# Shaping a minibinder against a bacterial cupin

The target, a bacterial cupin type-2 domain-containing protein: MTGRWGEETGSSGVFTLYASGEPLNQGDPTEYERNTQFDNHYHDCDECWIIIEGRGQVISEGIPYEVSGGDCVATGRGHHHDFPWVQEPVLGIWFETTLEEEKRKGHLWNHTHGVARPLFDRV

The starting binder, 65 residues long: GEVKYKIRETTVKMKGMTEEMVDKLIDVIVNELATDDIKPELEVEKKGDRYNLILTVTRRKPIEQ

Predicted complex (target, then binder):
Amino acid sequence: MTGRWGEETGSSGVFTLYASGEPLNQGDPTEYERNTQFDNHYHDCDECWIIIEGRGQVISEGIPYEVSGGDCVATGRGHHHDFPWVQEPVLGIWFETTLEEEKRKGHLWNHTHGVARPLFDRV
Amino acid sequence: GEVKYKIRETTVKMKGMTEEMVDKLIDVIVNELATDDIKPELEVEKKGDRYNLILTVTRRKPIEQ
Repeated sequence: MTGRWGEETGSSGVFTLYASGEPLNQGDPTEYERNTQFDNHYHDCDECWIIIEGRGQVISEGIPYEVSGGDCVATGRGHHHDFPWVQEPVLGIWFETTLEEEKRKGHLWNHTHGVARPLFDRV
Repeated sequence: GEVKYKIRETTVKMKGMTEEMVDKLIDVIVNELATDDIKPELEVEKKGDRYNLILTVTRRKPIEQ
């Protein structure tokens, strides 16, 4: 997926997202259409997306939010978040909050299914 | 030849950010967002234990000739 957020070693990064000829949800099942490759998921960190350019639709817990350059999206821990639709290519910033009680800098996992999973296959 | 550019400017206002969020944002801006074609500027105002930010991103794109 070319619009994949950052490298899995960080808790923040820059991302791009664009319409795909092969739309795909790599995460938890959804009932809405998409034109992106993204994974509907949740994790135990809060997360923020800052949209620099572009236009599209973010969906969190079934609620759609139309976003464009200048907008911020904040998703609380345990809340599904997805970016299923892009009308104009998106450039943004993402970051996750540190989990002080868990002694972690953030979440390095990219799946939900009740169990966080690594971005890459484990050796 | 001379390359011509189109300029876009985007402003994002963020209120009530924690120090941790600001630190992560600055890190991304400095290490990943800023390029020859993308010039970010960040204004930070502390309000108690929270921060209000204004991020202005100026981006240039070549105009195809």

The site is a patch of target strands and loops. It includes hydrophobic Val14, Ile50, Ile52, Ile93 and Phe95, with polar Glu53, Thr97 and Thr98 at its edges. The binder meets it with a helix and its first and third strands.

All structures and binding outcomes here are computed, not measured. Every mutation is in the binder, and each candidate is built on and compared with the reference, the best design so far.

## The helix and its flanking strands

Problem: Binder Lys24 touches target Phe95 and hydrogen-bonds to the backbone of Glu96 and Lys105, while binder Arg59 forms a salt bridge with target Glu53. Is binding lost with K24E+R59Y?

Solution: Yes, predicted binding declines sharply. Glu24 pairs with target Lys105 and bonds to Ser11 and Ser12, but leaves Phe95. Tyr59 merely touches Glu53, and binder Glu20 loosens its hold on target Thr98. The new polar links apparently cannot repay these losses.

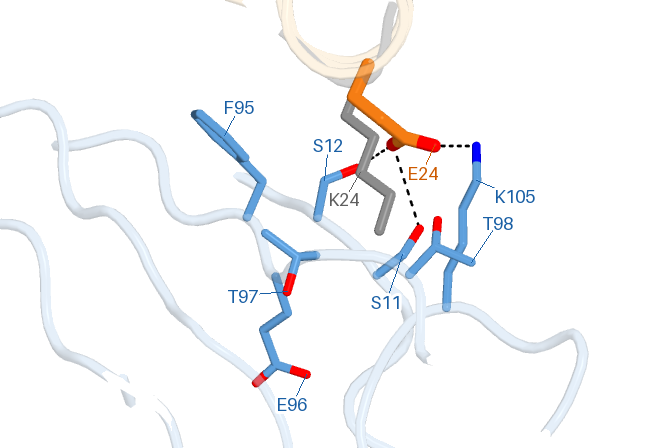
K24E beside target Ser11, Ser12, Phe95 and Lys105, with the old side chain gray, the new one orange and target residues blue. Only one of the repeated predictions is pictured each time, with dashes for its possible hydrogen bonds; the text counts only contacts that most of the models share.

Problem: Binder Glu32 touches target Gly13 and Val14, bonding to the latter's backbone, and Lys24 lies against target Phe95. Is K24S+E32D a gain, a loss or neutral for binding?

Solution: A predicted loss. Ser24 still meets Phe95 and Asp32 meets Val14, but both shorter side chains give up their backbone hydrogen bonds, probably for lack of reach.

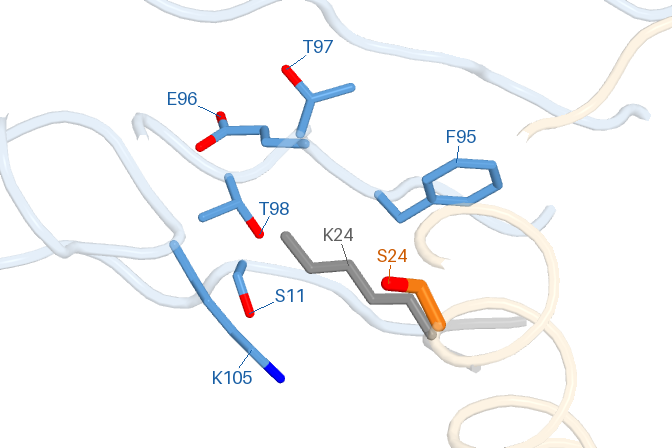
K24S near target Phe95, Glu96 and Lys105.

Problem: Binder Lys13 grazes target Cys72, and Leu25 rests on target Ile93. Would K13H+L25F outcompete the reference?

Solution: No, it is predicted to lose badly. His13 makes no lasting contact. Phe25 adds target Ile50, but binder Met14 leaves Cys72, Lys24 leaves Phe95 and Glu20 loses a bond to Thr98. The ring may prop the surfaces apart.

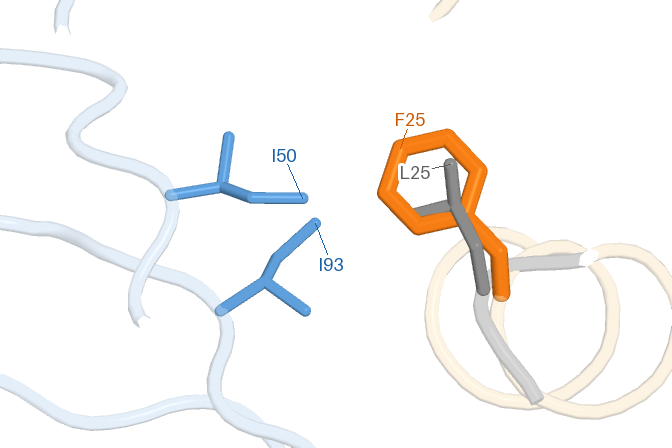
L25F with target Ile50 and Ile93.

Problem: Binder Thr10 touches target Ile52 and Gly69 and bonds to the Ile52 backbone. Asp27 has no steady partner, and Arg59 pairs with target Glu53. Does T10Y+D27N+R59F cost binding?

Solution: Yes, heavily in the prediction. Tyr10 trades the backbone bond for one to Glu53, Phe59 only brushes Glu53, and Asn27 skims target Ser12. Binder Lys24 and Glu32 each lose a backbone bond too. Two new rings may overcrowd this edge.

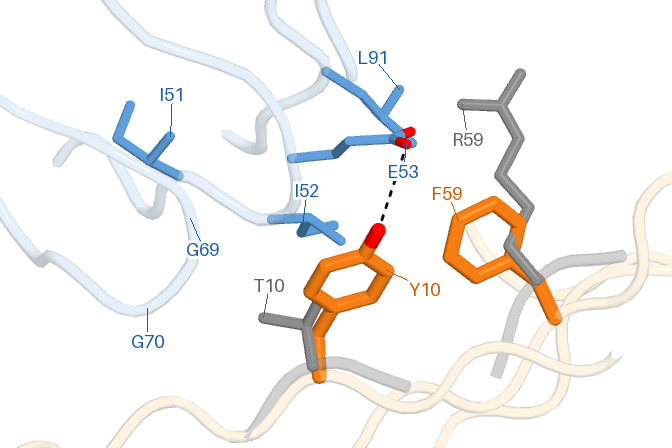
T10Y and R59F around target Ile52, Glu53 and Gly69.

Problem: Binder Glu20 touches target Thr97 and hydrogen-bonds to Thr98, Leu25 meets Ile93, and Glu32 bonds to Val14. Label E20D+L25F+E32Y as gain, loss or neutral.

Solution: A large computed loss. Asp20 keeps the Thr98 bonds but misses Thr97, and Tyr32 touches Val14 without bonding. Phe25 spreads across target Ile50, Ile93 and Phe95, yet has now featured in two poor candidates, suggesting that extra bulk fits badly here.

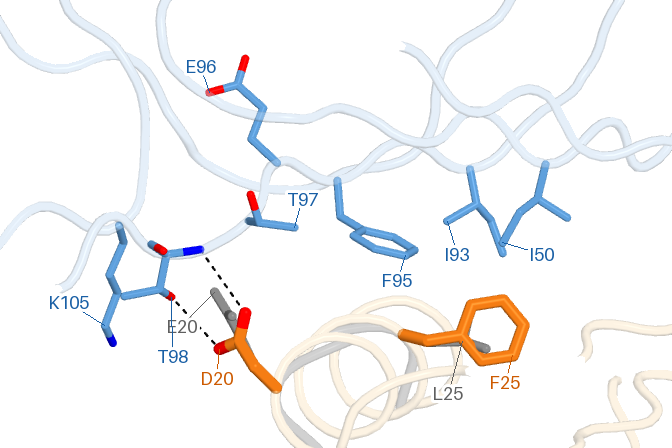
E20D and L25F with target Ile50, Ile93, Phe95, Thr97 and Thr98.

Problem: Binder Val28 nestles against target Ser12, Gly13 and Ile93, near the bond from Glu32 to target Val14. Would V28L+E32V beat the reference?

Solution: No, it is expected to fall far behind. Leu28 loses Ser12, Val32 cannot make the bond, and binder Leu25 comes off Ile93. Glycine allows a close approach, which a longer leucine may obstruct.

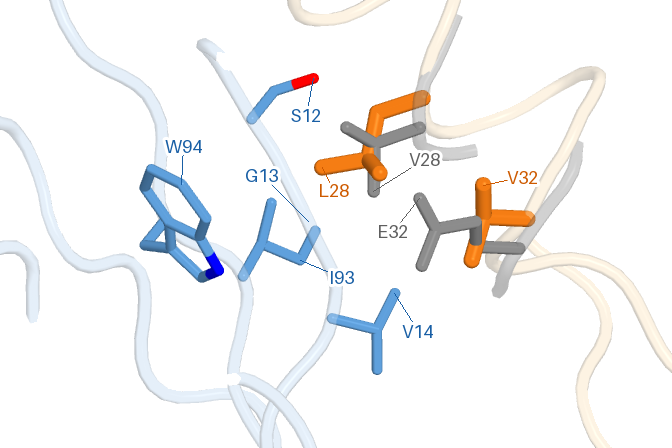
V28L and E32V beside target Ser12, Gly13, Val14 and Ile93.

Problem: Binder Arg8 brushes target Glu53, and Glu32 contacts target Gly13 and Val14. Is binding lost with R8M+E32S?

Solution: No, predicted binding is preserved, and the reference stays. Met8 has no steady partner, Ser32 touches Val14 without bonding, and binder Leu33 gains target Ile93. The Glu32 hydrogen bond therefore looks dispensable.

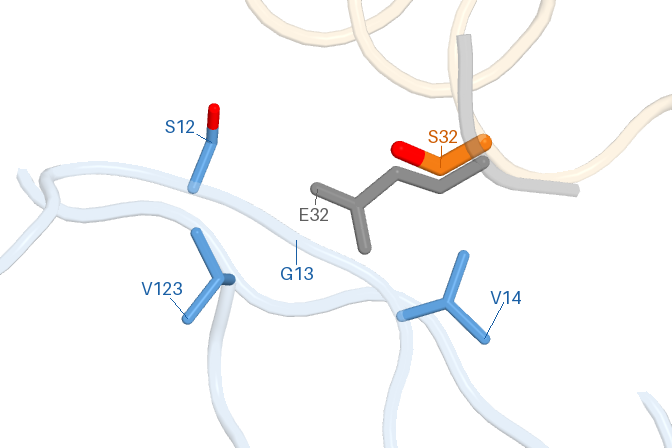
E32S near target Ser12, Gly13 and Val14.

## The Glu53 edge and the helix end

Problem: Binder Arg59 and Lys61 both form salt bridges with target Glu53, while Ile7 has no steady contact. Is I7D+R59V+K61H a gain, a loss or neutral?

Solution: A predicted gain, and all three mutations enter the reference. Val59 rests against Glu53, His61 touches and hydrogen-bonds to it, and binder Leu33 gains target Ile93. Asp7 stays clear. Valine suits strands, and a compact fit may outweigh salt bridges from flexible side chains, though no mutation is tested alone.

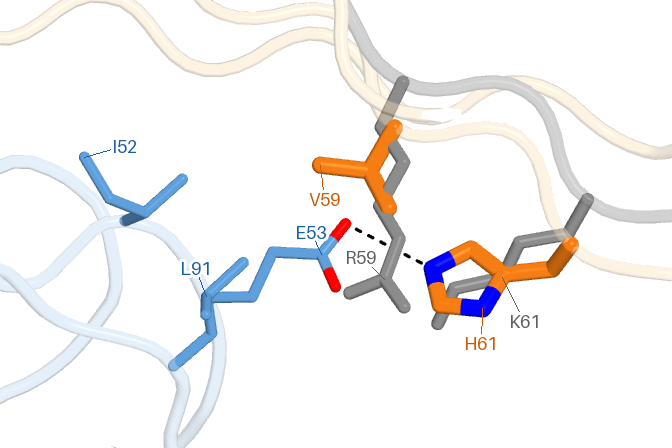
R59V and K61H by target Ile52, Glu53 and Leu91.

Problem: Binder Glu32 still bonds to target Val14, and Glu64 sits in a loop without a target partner. Would E32D+E64P outcompete the new reference?

Solution: Yes, the prediction says it would, so both mutations carry forward. Asp32 touches only Gly13, and Pro64 makes no steady contact. Binder Lys24 gains target Thr97, while Leu25 swaps Ile93 for Phe95. Proline might stiffen the loop, but the contacts do not settle the cause. The earlier K24S+E32D loss now points more toward Ser24.

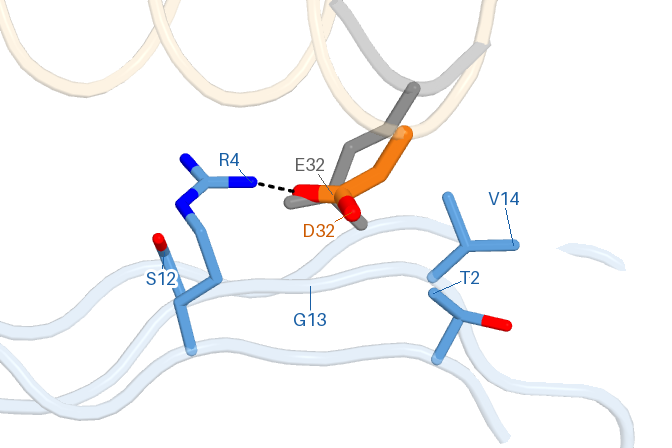
E32D near target Ser12, Gly13 and Val14.

## Around Phe95

Problem: Binder Met17 now only grazes target Phe95, and neither Glu9 nor Lys47 engages the target. Is binding lost with E9K+M17F+K47V?

Solution: No, it holds steady in the model, leaving the reference unchanged. Phe17 settles against Phe95, Lys9 and Val47 stay clear, and binder Lys24 loses target Thr97. The contact changes may cancel out.

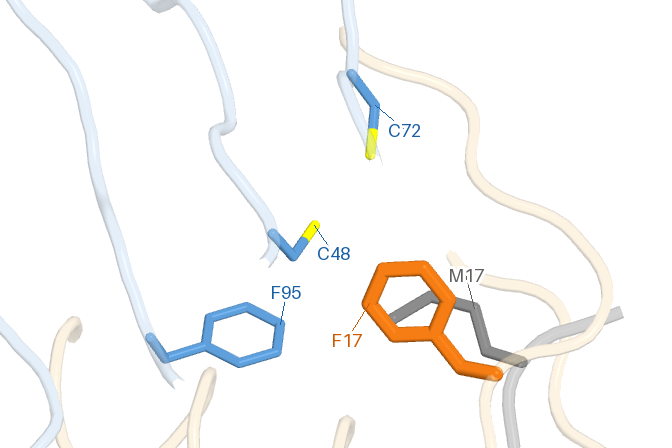
M17F with target Cys48, Cys72 and Phe95.

Problem: With binder Met17 again skimming target Phe95 and Glu9 uninvolved, label E9K+M17F as gain, loss or neutral.

Solution: Neutral, as predicted. Phe17 meets Phe95, but binder Leu25 leaves it and Lys24 leaves Thr97. Omitting K47V makes little difference, as suits a position without target contact.

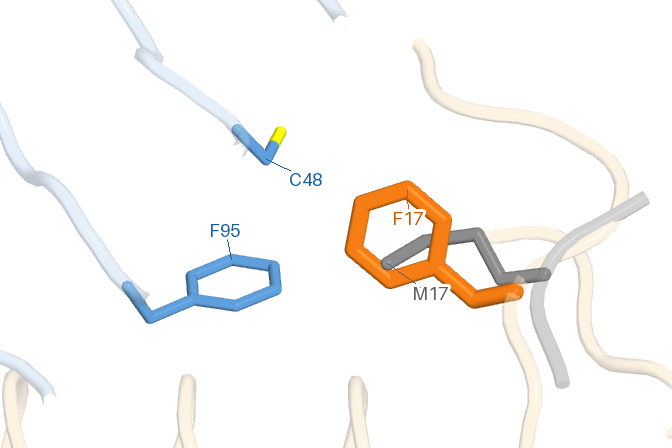
M17F beside target Cys48 and Phe95.

Problem: Binder Glu45 and Lys46, in the second strand, have no steady target partners, and Met17 brushes target Phe95. Would M17F+E45V+K46R outcompete the reference?

Solution: Plausibly not; their predictions look evenly matched. Val45 and Arg46 stay clear. Phe17 meets Phe95, binder Leu25 shifts from Phe95 to Ile93, and Lys24 loses Thr97. Contacts seem to be redistributed without benefit.

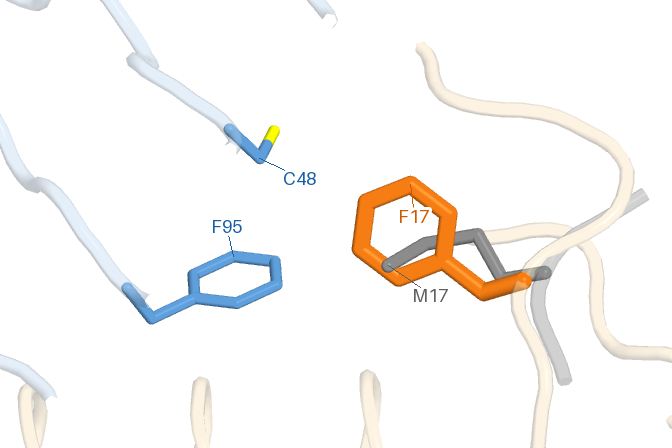
M17F near target Cys48 and Phe95.

## Ile52 and the rims of the site

Problem: Binder Val57 lies against target Ile52, and Val59 against target Glu53. Does V57L+V59I weaken binding?

Solution: Yes, predicted binding drops steeply. Leu57 and Ile59 keep the same partners, and binder Leu33 gains Ile52, but His61 no longer nestles against Glu53 and Lys24 loses Thr97. One extra carbon at each position may overfill a tight space.

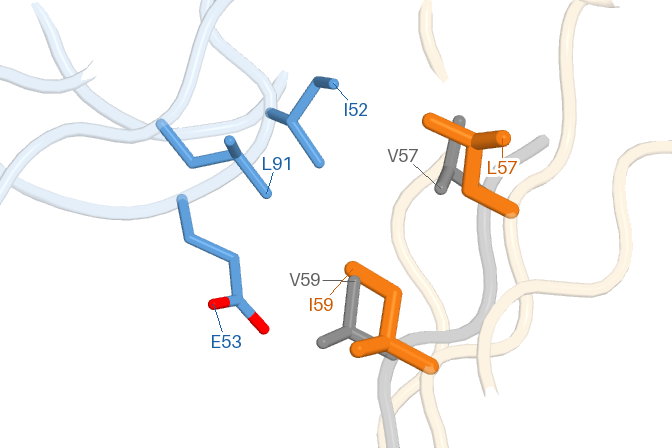
V57L and V59I with target Ile52, Glu53 and Leu91.

Problem: Binder Thr10 bonds to the target's Ile52 backbone, Asp27 grazes Ser12, and Leu33 touches Val14 and Ile93. Is T10A+D27K+L33F a gain, a loss or neutral?

Solution: A large predicted loss. The candidate cannot be placed reliably on the target, so its contacts are unknown. Alanine lacks the threonine hydroxyl and phenylalanine adds bulk, but neither explanation can be confirmed.

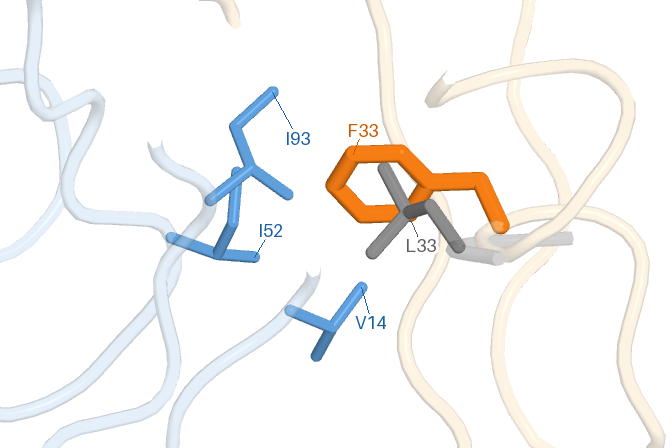
L33F, laid onto the reference's pose, with target Val14, Ile52 and Ile93.

Problem: Binder Glu20 holds target Thr97 and Thr98, Asp32 touches Gly13, and His61 bonds to Glu53. Would E20H+D32S+H61N beat the reference?

Solution: No, it trails far behind in the prediction. His20 keeps the threonine contacts, but Ser32 and Asn61 only skim Val14 and Glu53, respectively. Binder Lys24 loses Thr97 and Leu25 loses Ile50, although Arg8 gains a salt bridge to Glu53. Ser32 is tolerated in an earlier candidate, so suspicion falls on losing His61 or Glu20.

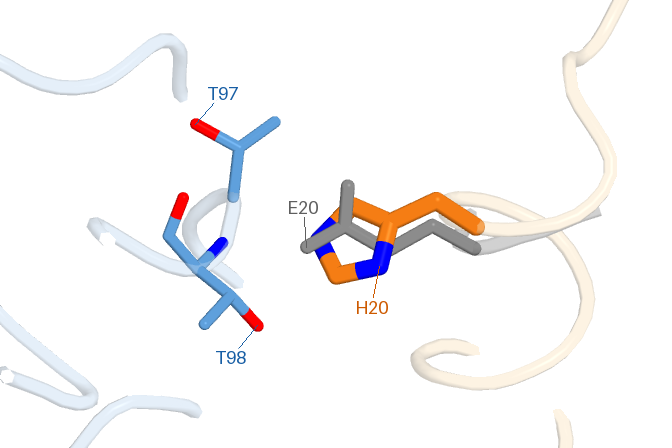
E20H beside target Thr97 and Thr98.

Problem: Binder Met17 brushes target Phe95, and binder Leu53 has no steady target contact. Is binding lost with M17F+L53V?

Solution: No, computed binding is maintained, and the reference stands. Phe17 meets Phe95 and Val53 stays clear. Even with no contacts lost elsewhere, the ring brings no evident benefit.

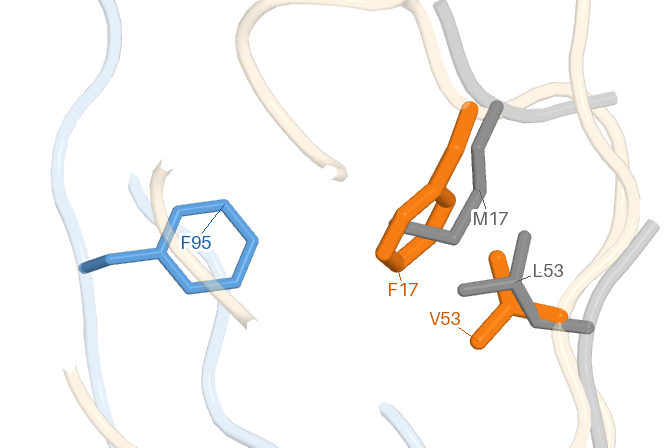
M17F and L53V, shown with target Phe95.

Problem: Binder Met21 touches target Phe95 and Thr97, and Val59 touches target Glu53. Label M21L+V59T as gain, loss or neutral.

Solution: A large modelled loss, although Thr59 adds a hydrogen bond to Glu53. Leu21 keeps only Phe95. Binder Glu20 and Lys24 lose Thr97, and Lys24 also leaves Phe95 while bonding to Thr98. Branched leucine may unsettle this corner, though Thr59 could share the blame.

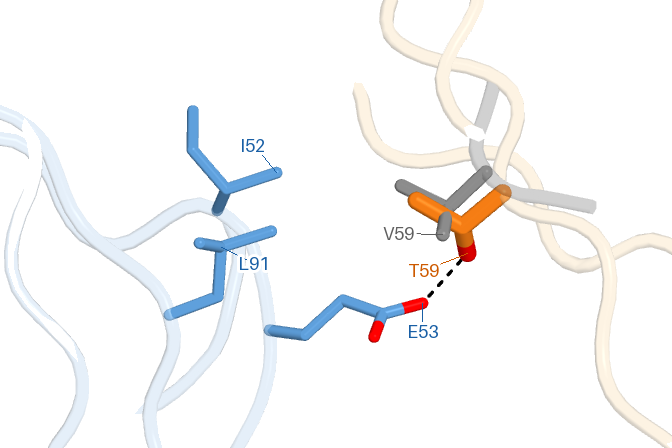
V59T near target Ile52, Glu53 and Leu91.

## The whole interface

The best design carries I7D+E32D+R59V+K61H+E64P. It has a confidently modelled interface and is predicted to bind better than the start.

Its sequence: GEVKYKDRETTVKMKGMTEEMVDKLIDVIVNDLATDDIKPELEVEKKGDRYNLILTVTVRHPIPQ

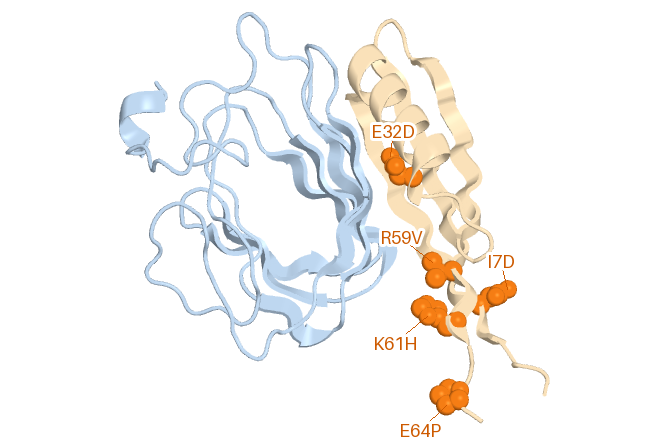
The final complex, with the target pale blue, the binder pale orange and side chains that differ from the start as orange spheres.

The predictions favor a hydrophobic center of modest side chains. Binder Val12 and Met14 cover target Ile50, Met21 and Leu25 meet Phe95, Val28 and Leu33 meet Ile93, and Val57 meets Ile52.

Around that center, they favor binder Thr10 bonding to the Ile52 backbone, Glu20 bonding to Thr98, and a long Lys24 lying along Phe95 and Thr97. At target Glu53, compact Val59 with hydrogen-bonding His61 serves without salt bridges. Binder position 32 can accept a small polar residue, and Phe17 is tolerated without benefit.

They argue against aromatic rings at binder positions 10, 25, 33 and 59, enlarging Val28, Val57 or Val59, and replacing Met21 or Lys24. These warnings come from combined mutations, so individual blame remains uncertain. On this target, an added contact is no guarantee of better predicted binding.